Side-chain edits in an antibody Fv against TsaE

A glutamate sat on a helix of the target, ringed in the starting model by basic and polar side chains of an antibody Fv. The target was the tRNA threonylcarbamoyladenosine biosynthesis protein TsaE from Verrucomicrobiales, and the site ran from this acidic helix across several neighbouring loops. All structures and binding outcomes described here were computed, not measured.

Target sequence: MQQLFPIEIHSAEAMKDFGSSLAKQLRSGDILALIGDLGAGKTQLTQGIASALGRTDAVTSPTFALVNEYKDCAPELIHFDWYRMERPEELLAIGWEDYLERDAILVIEWPDRFPEMIPAGSHCIHIEHLESGRRLSYAQA

Starting Fv: VH: QVQLVQSGAEVKKPGSSVKVSCKASGGTFTRNKIHWVRQAPGQGLEWIGRINPRSGRTNYNQKFKGRATITADKSTSTAYMELSSLRSEDTAVYYCARRGDERSNIFDYWGQGTLVTVSS VL: QIQLTQSPSSLSASVGDRVTITCSASSSDIKLYWYQQKPGKAPKAWIYYNSNLASGVPSRFSGSGSGTDYTLTISSLQPEDFATYYCQQLLEEVSTFGGGTKVEIK

Predicted structure:
Amino acid sequence: MQQLFPIEIHSAEAMKDFGSSLAKQLRSGDILALIGDLGAGKTQLTQGIASALGRTDAVTSPTFALVNEYKDCAPELIHFDWYRMERPEELLAIGWEDYLERDAILVIEWPDRFPEMIPAGSHCIHIEHLESGRRLSYAQA
Amino acid sequence: QVQLVQSGAEVKKPGSSVKVSCKASGGTFTRNKIHWVRQAPGQGLEWIGRINPRSGRTNYNQKFKGRATITADKSTSTAYMELSSLRSEDTAVYYCARRGDERSNIFDYWGQGTLVTVSS
Amino acid sequence: QIQLTQSPSSLSASVGDRVTITCSASSSDIKLYWYQQKPGKAPKAWIYYNSNLASGVPSRFSGSGSGTDYTLTISSLQPEDFATYYCQQLLEEVSTFGGGTKVEIK
Repeated sequence: MQQLFPIEIHSAEAMKDFGSSLAKQLRSGDILALIGDLGAGKTQLTQGIASALGRTDAVTSPTFALVNEYKDCAPELIHFDWYRMERPEELLAIGWEDYLERDAILVIEWPDRFPEMIPAGSHCIHIEHLESGRRLSYAQA
Repeated sequence: QVQLVQSGAEVKKPGSSVKVSCKASGGTFTRNKIHWVRQAPGQGLEWIGRINPRSGRTNYNQKFKGRATITADKSTSTAYMELSSLRSEDTAVYYCARRGDERSNIFDYWGQGTLVTVSS
Repeated sequence: QIQLTQSPSSLSASVGDRVTITCSASSSDIKLYWYQQKPGKAPKAWIYYNSNLASGVPSRFSGSGSGTDYTLTISSLQPEDFATYYCQQLLEEVSTFGGGTKVEIK
């Protein structure tokens, strides 16, 4: 995992390709926290991951739905967006603790909304805007 | 590499309890759930339950609820399965198992099995 | 809880035969796993997610299925394939096994 970073990405297609490479490093029970501003490519990266796990349909951010479950992925991919949540109690109300027990890969957009809710051992990817692209860096929670 | 080493065979009387241990080595104990499966002589595999060592959360086959207790000790990388109110039909080989480090949830690693014999 | 029904419970076949083992689920569109077990040994991972061969499994084995019906197929039975085969499902941290199919070589 860590050996793939840092990396600079200069197109949407390259972001999806990188997502496919990340998927090879991910296992059931892993949590991926994507930290970056609007338009940083979080959902494109998630699309690349989902496609590599077997999804054929589009991936969109669950900004309003809060969570999307991609049961067609192997392993299952569960995609969260914390952006619109105001308090951690809302995350608990949707069954966050139950999702943590699933035999699935979890991907979280906007995890810095509630940093205290990011599980220990999560893969944190920071996506920074560059003049002509993005820089992705890695840290483990 | 990952190894699951179980405690030795036991002979028990009806009505008593047994506690089987499963020591994990060669991997990260808290990253993988530990499952317990038994097999009576000449019979098929029967899932008992599992524990997530990180959270301590368990799930059980309804058949064993109230009799089975699965625990884990992170400091020794050891999972335990206790079965109470033993009966002769609880005579079986008891296995612990976990998934590999691959992307599948299939049980790649199994303990050697622990024979528990329940007899008068 | 999902029930898995395997058939046949046992079979005898000759070396070179095509063998098909069936696992029927009480729920649709599950992710199914297969294990091989030889006498006196722990089960071995064999097929995962319906059709993917575990490491070291010979290519004569295949898995397929959708809906409620799943199969394990051996295209040309070999002497080392004598074993009992179990299907398994794992739904939301609860698992069940099928009753097993014992394969005997004539």

Binder residues carry the label VH or VL and are numbered sequentially along each chain, not by an antibody scheme. The ringed glutamate was target E101. Each candidate was made from the working design, the best sequence up to that point, and compared with it.

The sequence containing VH N105D, in CDR-H3, was predicted to bind the target far more loosely and was set aside. The asparagine had hydrogen-bonded to target S28 and rested against target D103, whereas the aspartate gave no reliable model of the complex. The two side chains are nearly the same shape, so the likely cause was the negative charge placed beside target D103.

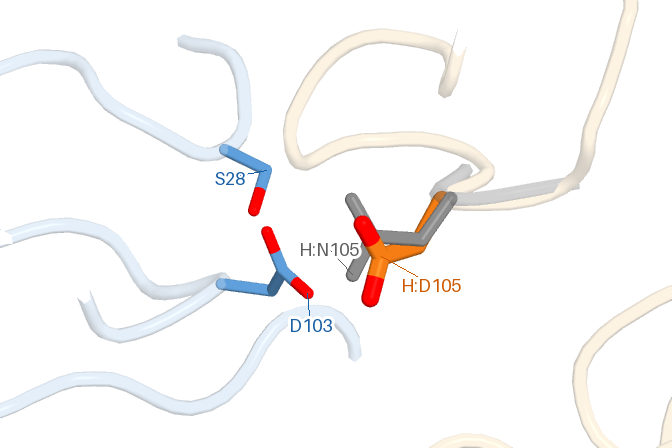
VH N105D laid onto the earlier pose near target S28 and D103, with the old side chain gray, the new one orange and target residues blue. Only one of the repeated predictions is pictured each time, with dashes for its possible hydrogen bonds; only those that persist from model to model count as bonds in the text.

Our calculations indicated that VH R103H, also in CDR-H3, favored complex formation with the target. The arginine had lain against target L26 and L53, while the histidine lay against target R27. A compact, mostly neutral ring may have suited the neighbourhood of that target arginine better than a long, positive side chain. This candidate became the working design.

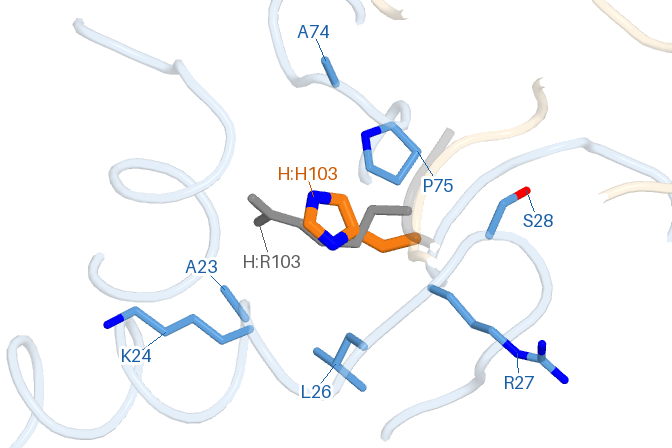
VH R103H among target residues including L26, R27, S28 and P75.

The VL V94P variant, edited in CDR-L3, was predicted to bind the target better. Neither residue kept steady contact with the target, but the interface shifted elsewhere. VH R31 gained a hydrogen bond to the backbone of target S28 as VH R99 lost its own, and VH K33 and VH R99 settled against target D103. VL Y49 lost contact with target P75, as did VL E93 with target E101. Proline restricts the backbone, so it may have acted indirectly through loop shape. The edit was carried forward.

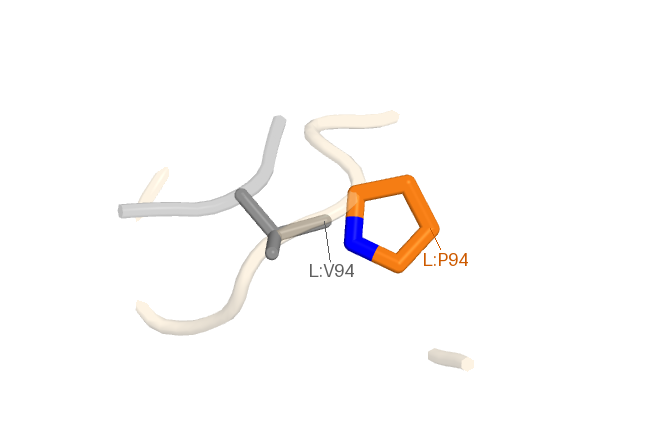
VL V94P, with the old binder laid onto the new pose and no target residue near enough to draw.

For VH D101S in CDR-H3, predicted affinity showed no real departure from the working design. The aspartate had formed a salt bridge with target R27 and a backbone-to-backbone hydrogen bond with target S28. Serine gave up the bridge, kept the hydrogen bond and nestled against S28, while VH H103 lost contact with target P75. The bridge therefore seemed either dispensable or offset by the new packing. The aspartate stayed.

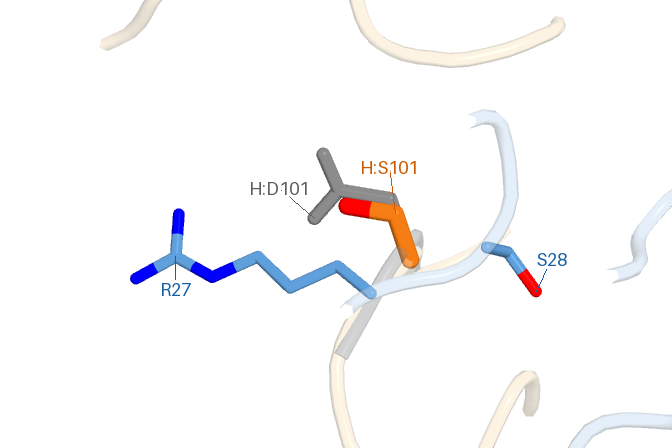
VH D101S beside target R27 and S28.

The sequence containing VL K31M, in CDR-L1, was computed to bind far more loosely and was dropped. The lysine had donated hydrogen bonds to the backbone of target K71 and C73; with methionine, the Fv could not be placed with confidence. Methionine has a similar reach but no amino group to offer backbone carbonyls, which suggested that the charged tip mattered.

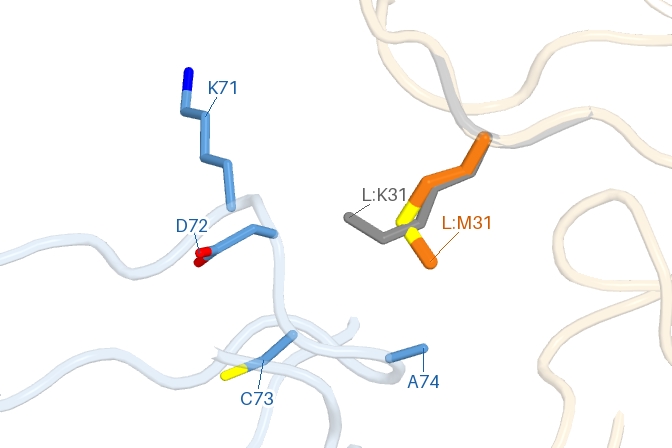
VL K31M laid onto the earlier pose beside target K71, D72, C73 and A74.

Our calculations indicated that VL K31S strongly disfavored complex formation. Again the lysine's bonds to target K71 and C73 gave way to an uncertain model. Serine can donate a hydrogen bond, but it is short and uncharged, so this position probably needed both length and a positive donor. The lysine was retained.

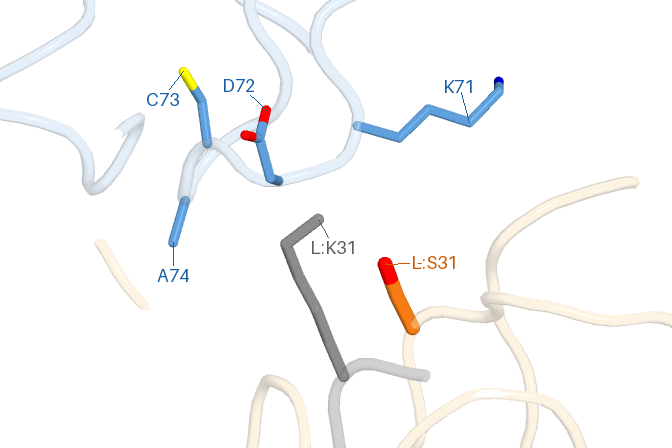
VL K31S beside the target loop from K71 to A74.

The VL Y49I variant, edited in CDR-L2, was predicted to bind about as well as the working design. Tyrosine had rested on target A74, which isoleucine only grazed, and VH H103 gained contact with target L53. The aromatic ring apparently contributed little that could not be made up elsewhere. The edit was not adopted.

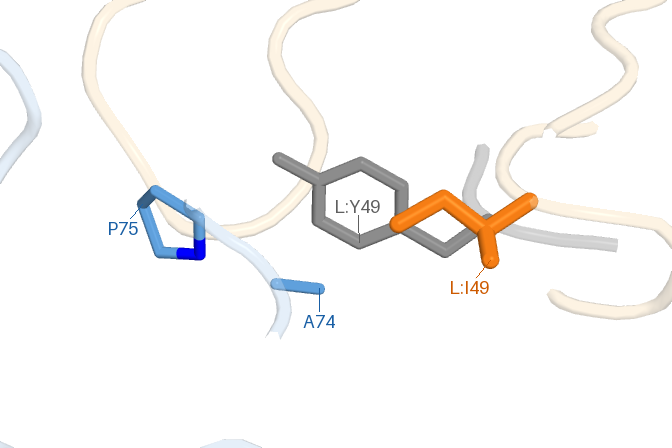
VL Y49I near target A74 and P75.

For VH R99Y in CDR-H3, predicted affinity declined from that of the working design. Both side chains lay against target D103, but tyrosine replaced the salt bridge with a hydrogen bond. VH K33 also lost its packing against D103, and VH D101 its backbone bond to target S28. A neutral hydroxyl was probably a poorer partner for the carboxylate than a positive guanidinium group. The arginine stayed.

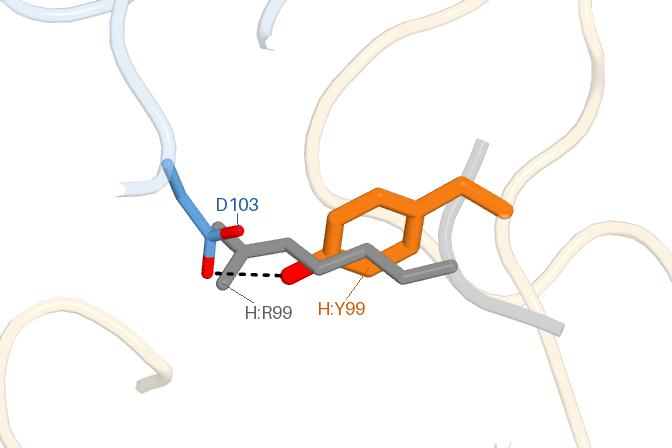
VH R99Y at target D103, with the old binder laid onto the new pose.

The sequence containing VH R31Y, in CDR-H1, was predicted to bind far more loosely and was rejected. Although close to the like charge of target R27, the arginine had made a salt bridge with target D30 and a hydrogen bond to the backbone of target S28. Tyrosine yielded no trustworthy arrangement of the complex. Those polar bonds seemed to be worth more than any relief from repulsion.

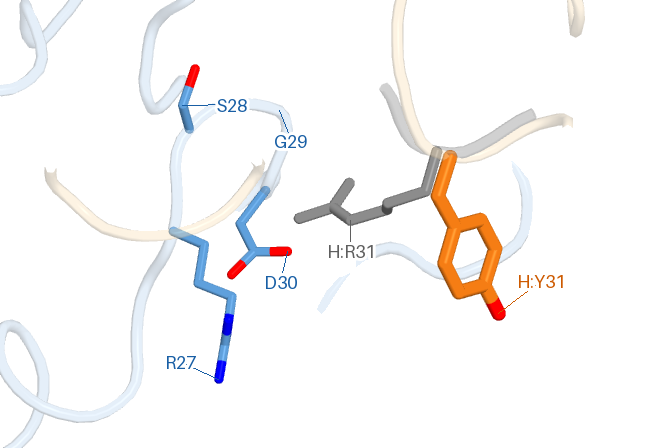
VH R31Y beside target R27, S28, G29 and D30.

Our calculations indicated that VH E102D, in CDR-H3, strongly favored complex formation. The glutamate had only brushed target R27 and P75, and the aspartate brushed P75 alone, so these contacts did not explain the gain. Holding the same charge on a side chain one methylene shorter may have suited the conformation of the loop. This candidate became the working design.

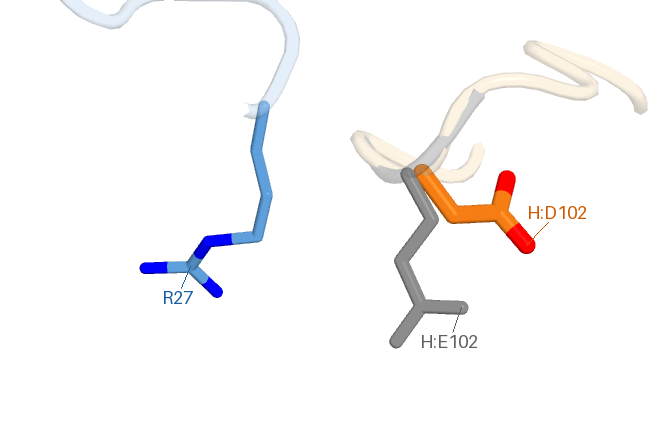
VH E102D near target R27.

The VH D102I variant was predicted to bind far worse. The aspartate had made only glancing contact with target P75, yet isolentine's usual promise of extra packing went unrealised, and no dependable complex emerged. With aspartate ranked above both glutamate and isoleucine, the position appeared to prefer a short acidic side chain, perhaps for structural reasons. The aspartate was kept.

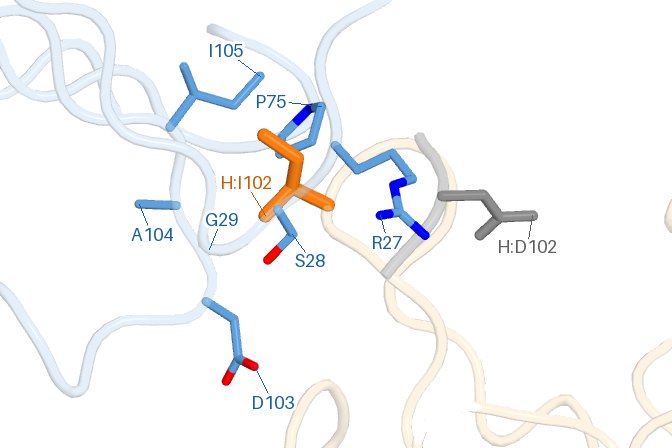
VH D102I laid onto the earlier pose, with target residues including R27, S28, P75 and D103.

For VH R31W, predicted affinity fell far below that of the working design. Tryptophan leaned on target R27 but made neither the salt bridge to target D30 nor the bond to the target S28 backbone, and VH D101 lost its packing against R27. As with tyrosine, an aromatic ring seemed unable to stand in for arginine's polar interactions. The edit was discarded.

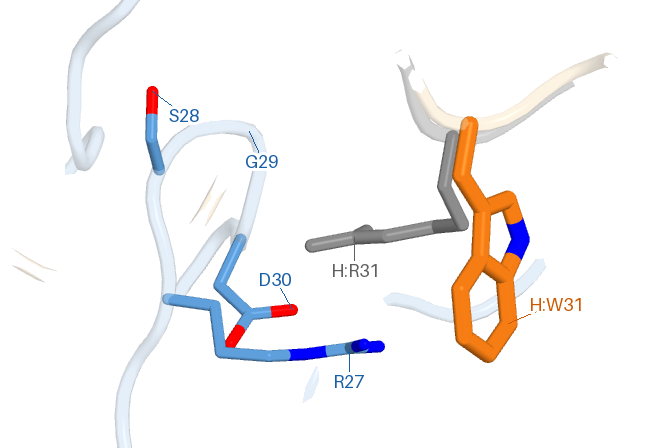
VH R31W beside the target loop from R27 to D30.

The sequence containing VH H103R, a return to the starting residue, was computed to bind more loosely. In the working design, the histidine now hydrogen-bonded to the backbone of target A23 and L26 and sat against target P75. Arginine exchanged these for contact with target A74. Histidine had thus been preferred in two backgrounds, plausibly because its compact ring fitted between the target loops, and it was retained.

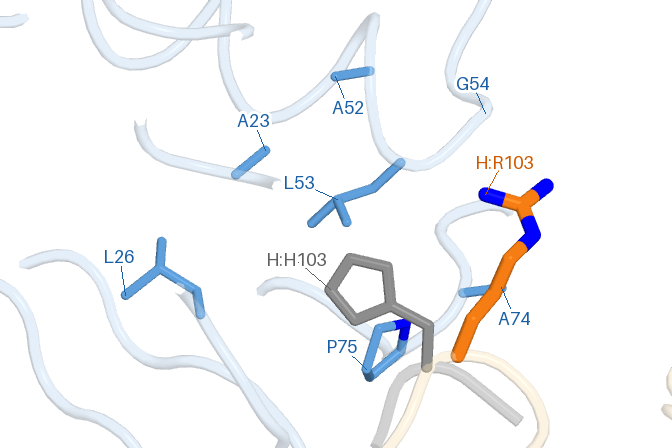
VH H103R among target residues including A23, L26, L53, A74 and P75.

Our calculations indicated that VH N52T, in CDR-H2, disfavored complex formation. Both residues hydrogen-bonded to target E101 and lay against it, so the contacts left the decline unexplained. The branched threonine may have met the glutamate with poorer geometry than the amide did. The asparagine stayed.

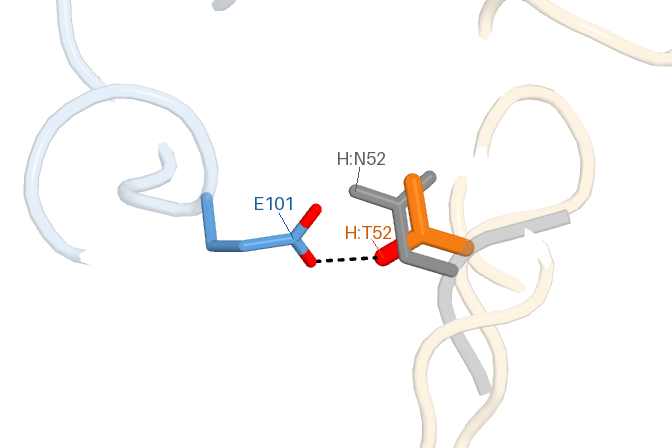
VH N52T beside target E101.

The best design of the series combined VH E102D, VH R103H and VL V94P. It was predicted to bind far better than the starting Fv, and its interface was modelled with confidence.

Final Fv: VH: QVQLVQSGAEVKKPGSSVKVSCKASGGTFTRNKIHWVRQAPGQGLEWIGRINPRSGRTNYNQKFKGRATITADKSTSTAYMELSSLRSEDTAVYYCARRGDDHSNIFDYWGQGTLVTVSS VL: QIQLTQSPSSLSASVGDRVTITCSASSSDIKLYWYQQKPGKAPKAWIYYNSNLASGVPSRFSGSGSGTDYTLTISSLQPEDFATYYCQQLLEEPSTFGGGTKVEIK

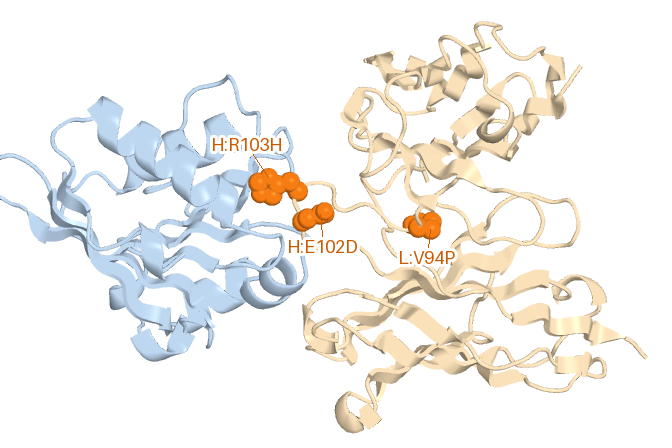
The final complex, with the target pale blue, the binder pale orange and the side chains of VH D102, VH H103 and VL P94 as orange spheres.

Overall, the predictions favored positive side chains facing the target's carboxylates and exposed backbone: VH R31 at target D30 and S28, VH R99 at target D103, and VL K31 at target K71 and C73. Around target E101, they preferred asparagine to threonine at VH 52. VH K33, VH R50, VH S55 and VH R57 also engaged this acidic stretch, though none was varied. In CDR-H3, they favored a short acid at VH 102, histidine at VH 103 and a neutral amide at VH 105, while proline at VL 94 helped without steady contact. VH 101 tolerated serine, and VL 49 isoleucine.

The changes to avoid, by these predictions, were aromatic rings in place of the arginines at VH 31 and VH 99, an uncharged residue at VL 31, a branched hydrophobic residue at VH 102, and a negative charge at VH 105, beside target D103.